# Edits to a minibinder against a Rhizobium ArsR family regulator

The target is an ArsR family transcriptional regulator from Rhizobium.

Target sequence: MDSAIVIRTLAHPTRLNILKWLKDPERYFGPQEYPLEFGVCANQFQRDGMPQSTVSGHLKALTEAGLLSSKKVGQWRFYRRDEKAISSFIKQIATEI

Starting binder sequence: SLPNLSPKKQRRYYRRMRAVYRLLAYLQGNPALAAADDEDAEEEDDDDAEDEDDVDNLDFTKPEVRRRTRRNALRALRMLARVL

Structure prediction before any mutation:
Amino acid sequence: MDSAIVIRTLAHPTRLNILKWLKDPERYFGPQEYPLEFGVCANQFQRDGMPQSTVSGHLKALTEAGLLSSKKVGQWRFYRRDEKAISSFIKQIATEI
Amino acid sequence: SLPNLSPKKQRRYYRRMRAVYRLLAYLQGNPALAAADDEDAEEEDDDDAEDEDDVDNLDFTKPEVRRRTRRNALRALRMLARVL
């Protein structure tokens, strides 16, 4: 995990909100075909008139940084936090600075 | 505090985060990442920031700049820990 890339990825308010929402998904997301513990469907992250393409770009950036993982079922993609990777990042950045 | 910070405090947080990743990229010898800027920043017209570092012109060869950036990194990380 490249800490500089992760920090750059997190310097975006929408991306911080996505991580916040995924920490307590029952508070922020509605019902879906799969339990929220499986992951949250990409279409549920849309807020404040934000286009779905913009939402997908944020989810992709967070996934490429290693902060989220995703699963594809049919045409649907579900996202959840990668808690092990997040914990490792916190430990790593503390040693680098 | 939390992501519900005032707009001014949010801009300060994001400036500090950009400074942190530029410092990390500098230390790693990655000039493409250190120089990269993107359009993710919502607003760049900042009319009150004489106390804040100019993120695009930080001179990391100076020890005082590295020390100040590291201090701001620790502050930003404490805020991140509430989301992470």

All structures here are predicted, and every binding outcome is computed from them rather than measured.

Trial 1. Variant V20N is predicted to bind about as well as the starting design. Both valine and asparagine at this helix 1 position lie against target I7, which suggests that the spot does not require a hydrophobic side chain. V20 stays.

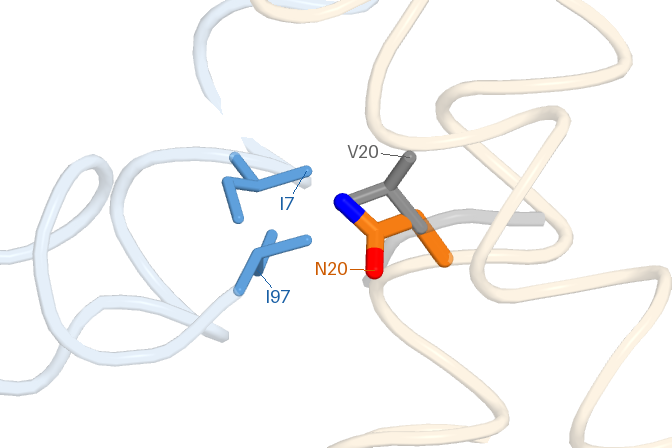
V20N with target I7 and I97, showing the old side chain in gray, the new one in orange and target residues in blue. Each close-up shows one of several predicted models, with close polar atoms joined by dashes; a bond that most other predictions lack is treated as absent in the text.

Trial 2. Introduced into the starting design, E42D is a neutral change for predicted binding. Neither acidic side chain makes a lasting contact with the target from this loop position, so shortening it probably matters little. The edit is dropped.

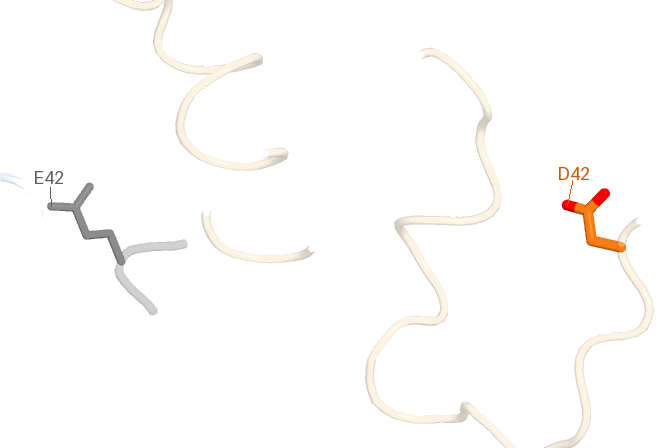
E42D, with the old binder laid onto the new pose and no target residue near enough to draw.

Trial 3. In silico, Y21A should leave affinity about where it is. Alanine in helix 1 still meets target A4, I7 and R8, as tyrosine does. The helix seems to sit close enough for a methyl group to serve without the ring. Y21 is retained.

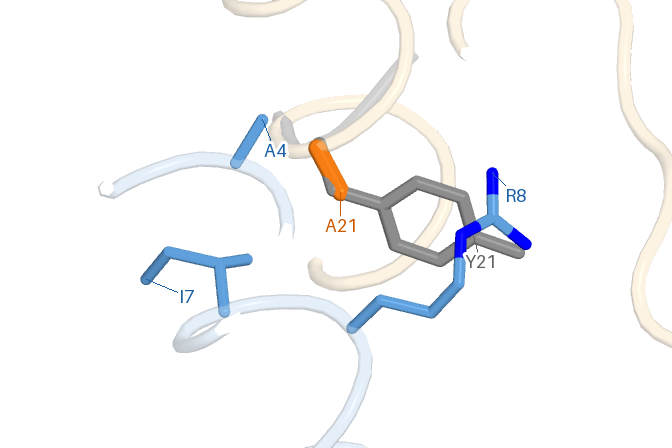
Y21A with target A4, I7 and R8.

Trial 4. Variant L33A is modelled as equivalent to the starting design. The leucine in helix 2 only grazes target A4, I5 and R8, and alanine makes no steady contact. Apparently there is little to lose, and L33 stays.

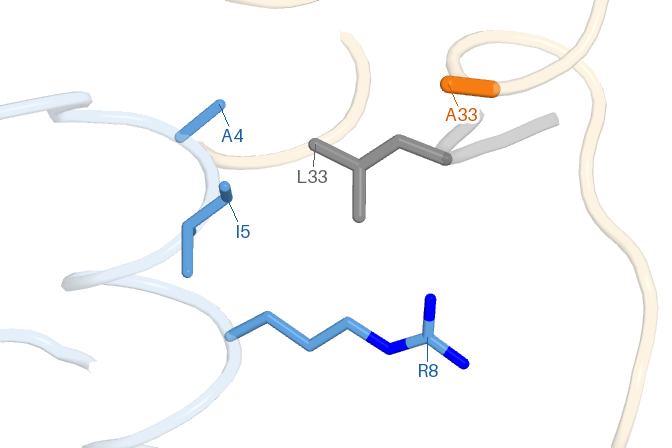
L33A with target A4, I5 and R8.

Trial 5. Introduced into this binder, P3W is a large improvement for predicted binding. Proline in the N-terminal loop hardly reaches target K20, whereas tryptophan lies against target L16, N17 and K20 and hydrogen bonds to N17. The indole offers both a broad nonpolar face and an NH donor, which probably explains the gain. Elsewhere, binder L77, L80 and L84 gain hydrophobic contacts while helix 1 loses some packing. P3W is carried forward.

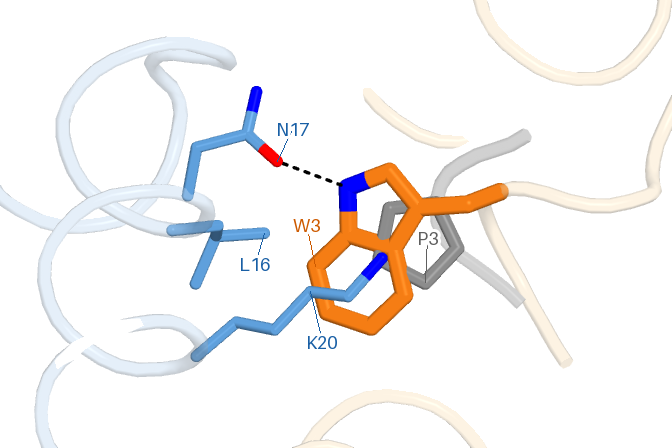
P3W with target L16, N17 and K20.

Trial 6. In silico, Y14L should sharply lower affinity relative to the best design so far. Tyrosine in helix 1 spans target A11, H12, P13 and L16, but leucine keeps only A11 and P13. Binder W3 also loses its hydrogen bond to target N17. A flat ring seems to cover this patch better than a shorter, branched side chain, and Y14 stays.

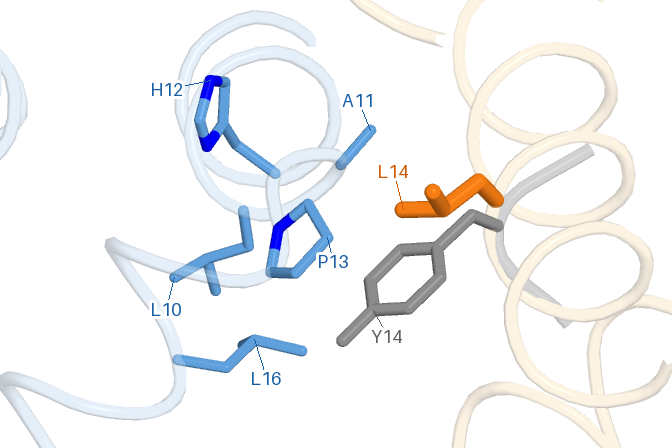
Y14L with target L10, A11, H12, P13 and L16.

Trial 7. Variant D37K is predicted to be an improved binder. This loop position makes a backbone hydrogen bond to target R8 with either residue, so the contacts do not explain the gain. One possibility is that lysine eases repulsion within the binder's very acidic loop. The best design so far becomes P3W+D37K.

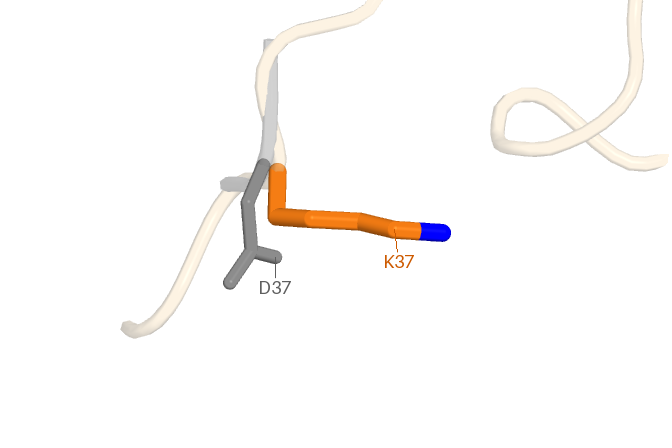
D37K, with no target residue near enough to draw.

Trial 8. Introduced into this binder, W3F is a large setback for predicted binding. Phenylalanine still touches target L16 but gives up target N17 and K20, including the hydrogen bond. The contacts that binder L77, L80 and L84 gained with tryptophan also disappear. Since proline and phenylalanine both fall short, the indole's size, its NH group or both probably matter. W3 stays.

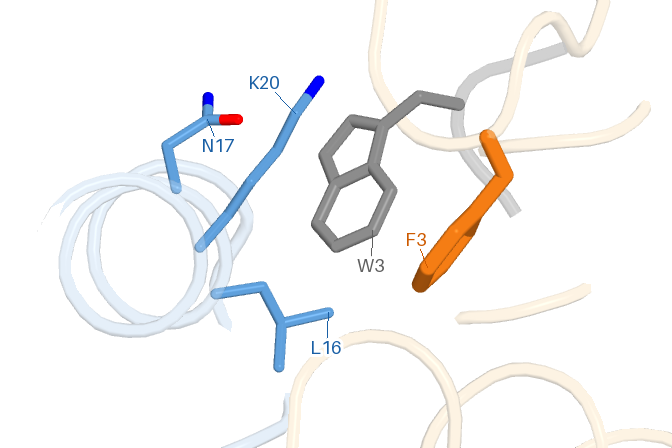
W3F with target L16, N17 and K20.

Trial 9. In silico, A25L should greatly reduce affinity. Either residue at this helix 1 position only brushes target A4. With leucine, however, binder Y21 loses target I7, binder L33 loses target A4, and binder K37 loses its hydrogen bond to target R8. The added bulk may disturb these neighbours while contributing little itself. A25 is kept.

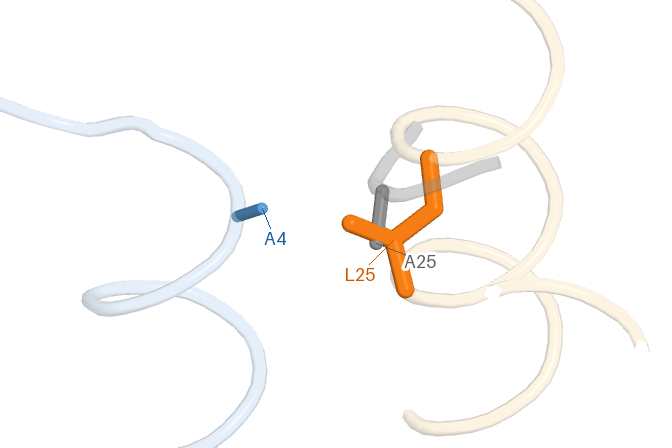
A25L with target A4.

Trial 10. Variant Q28I is modelled as a severely compromised binder. Glutamine in helix 1 lightly touches target D2, S3, A4 and E96, a mostly polar group, while isoleucine holds no lasting contact. The pose shifts, and binder Y14, Y21 and L33 each lose packing. A flexible polar side chain probably suits this spot better than a β-branched hydrophobic one. Q28 stays.

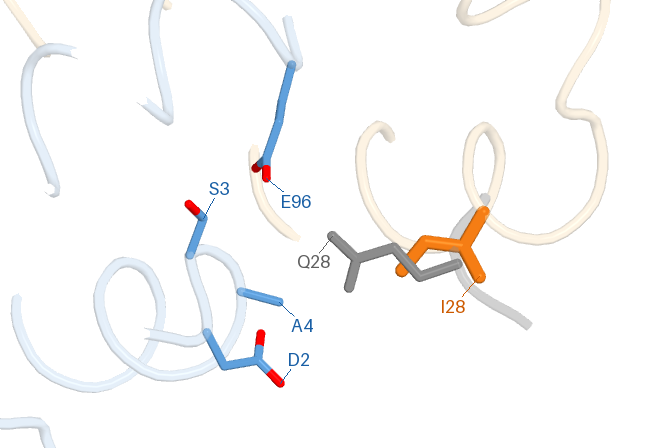
Q28I with target D2, S3, A4 and E96.

Trial 11. Introduced into the best design so far, L74M is neutral for predicted binding. Leucine and methionine both rest on target I97 from helix 4, so either medium-sized nonpolar side chain appears adequate. L74 is retained.

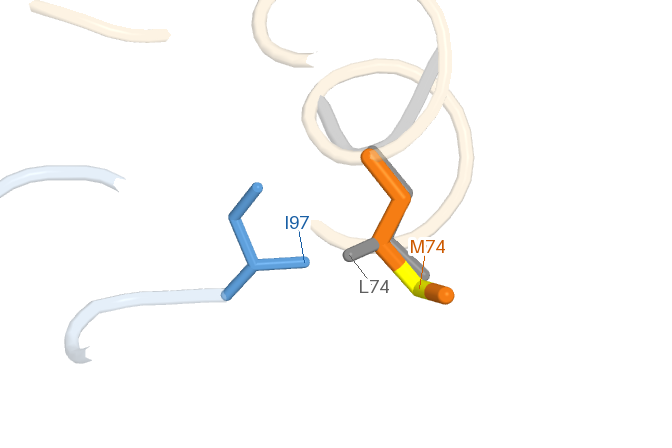
L74M with target I97.

Trial 12. In silico, Y13I should not appreciably alter affinity. In the best design so far, this helix 1 tyrosine only skims target L16, and isoleucine makes no steady contact. Binder L24 picks up target I97. Unlike its neighbour Y14, binder Y13 seems to contribute little, but the edit brings no advantage and is dropped.

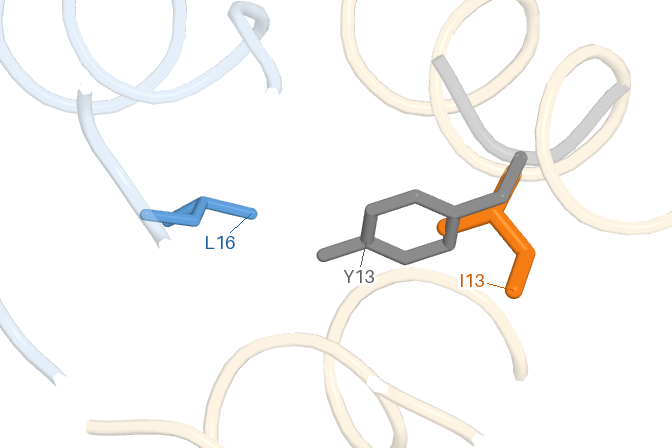
Y13I with target L16.

Trial 13. Variant L77F is predicted to be a weaker binder. Both side chains reach from helix 4 to target I7, I93 and I97. With phenylalanine, binder L80 loses target F89 and binder L84 loses target L10, although helix 1 gains some contacts. The larger, rigid ring may keep the binder's C-terminal end from settling on this hydrophobic surface. L77 stays.

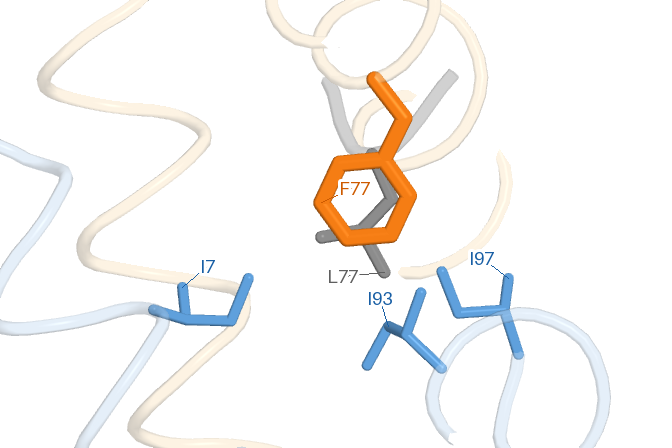
L77F with target I7, I93 and I97.

Trial 14. Introduced into this binder, Y21H is a major setback for computed binding. Tyrosine meets target A4, I7 and R8, but histidine keeps only A4. The pose shifts, and binder Y14 and M17 also lose packing. Because alanine is tolerated here in the starting design, smaller size alone is an unlikely cause. The polar imidazole may instead be a poor match beside target I7 and R8. Y21 is kept.

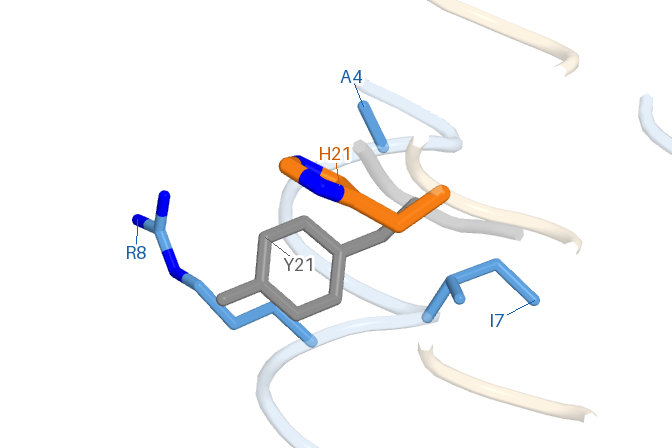
Y21H with target A4, I7 and R8.

Trial 15. In silico, V20A should raise affinity for the target. Valine now makes only glancing contact with target I7, and alanine has no steady partner, but binder L24 and R70 both gain packing against target I97. The benefit is probably indirect, with a smaller side chain letting neighbours settle closer. That would fit the neutral result for asparagine, which is close to valine in size. V20A is carried forward.

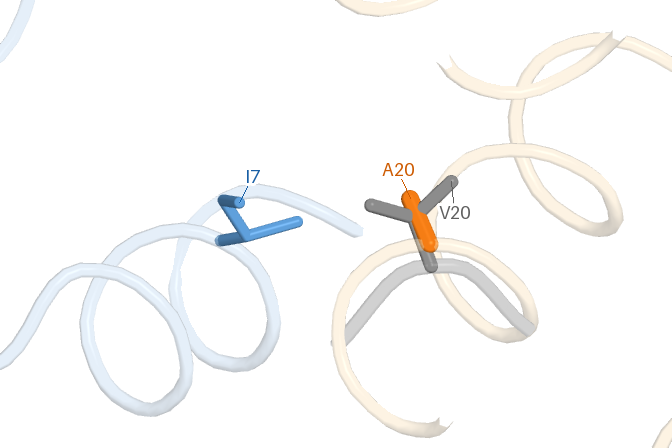
V20A with target I7.

Trial 16. Variant M17Q is modelled as equivalent to the best design so far. Methionine in helix 1 nestles against target I7, L10 and A11. Glutamine keeps the packing with target I7 and A11 and hydrogen bonds to the backbone of target I7 and L10. Those bonds may just repay the cost of taking an amide out of water. M17 stays.

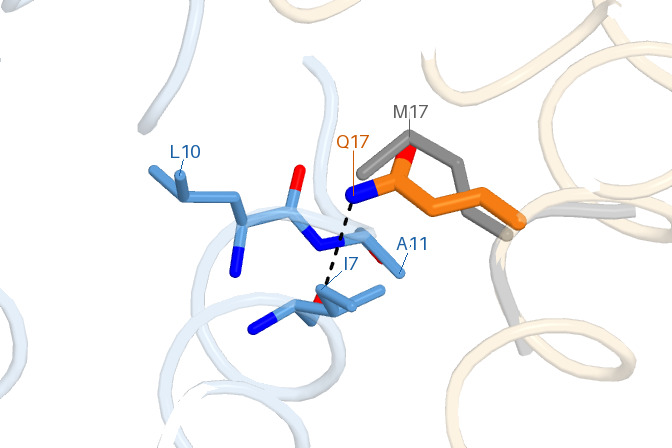
M17Q with target I7, L10 and A11.

Trial 17. Introduced into this binder, R18W is a large setback for predicted binding. Arginine in helix 1 scarcely reaches target A11, and tryptophan finds no lasting partner. Next door, binder M17 loses target L10 and A11, while binder W3 loses its hydrogen bond to target N17. The damage looks indirect and could stem from either the bulky ring or the lost charge. R18 is kept.

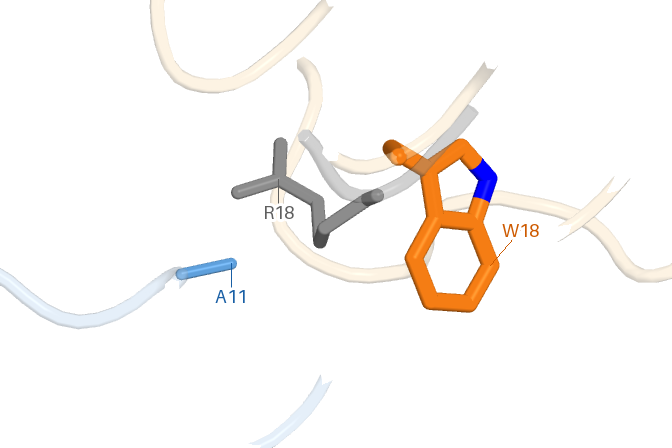
R18W with target A11.

The best design overall is P3W+V20A+D37K, which has a confidently modelled interface and is predicted to bind far better than the starting design.

Final sequence: SLWNLSPKKQRRYYRRMRAAYRLLAYLQGNPALAAAKDEDAEEEDDDDAEDEDDVDNLDFTKPEVRRRTRRNALRALRMLARVL

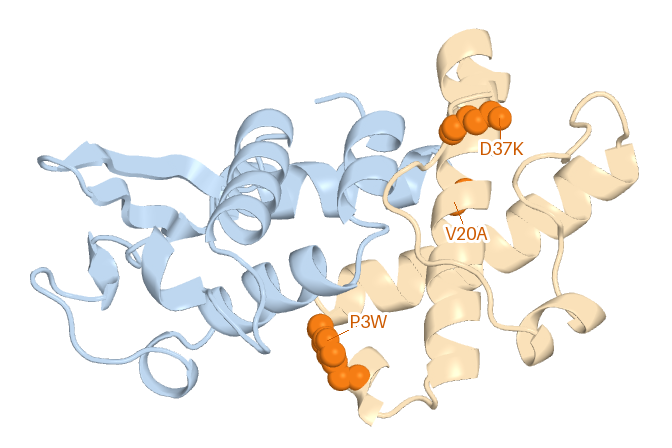
The whole final complex, with the target in pale blue, the binder in pale orange and the side chains of P3W+V20A+D37K as orange spheres.

Against this target, the predictions favor large aromatic residues at two binder positions: tryptophan at 3, against target L16, N17 and K20, and tyrosine at 14, across target A11, H12, P13 and L16. They also favor aliphatic side chains at binder 74 and 77, which join binder L80 and L84 in covering target I7, L10, I86, F89, I90, I93 and I97. Binder position 17 accepts methionine or glutamine, and 21 accepts tyrosine or, at least in the starting design, alanine. A small residue is preferred at binder 20, and lysine over aspartate at 37. Binder D38 and D40 form salt bridges with target R8 and R15, respectively, though no trial tests them.

The predictions disfavor phenylalanine at binder 3 or 77, leucine at 14 and histidine at 21. They also argue against the bulky hydrophobic replacements tried at binder 18, 25 and 28, where the new side chain gains no contact of its own and established contacts elsewhere are lost.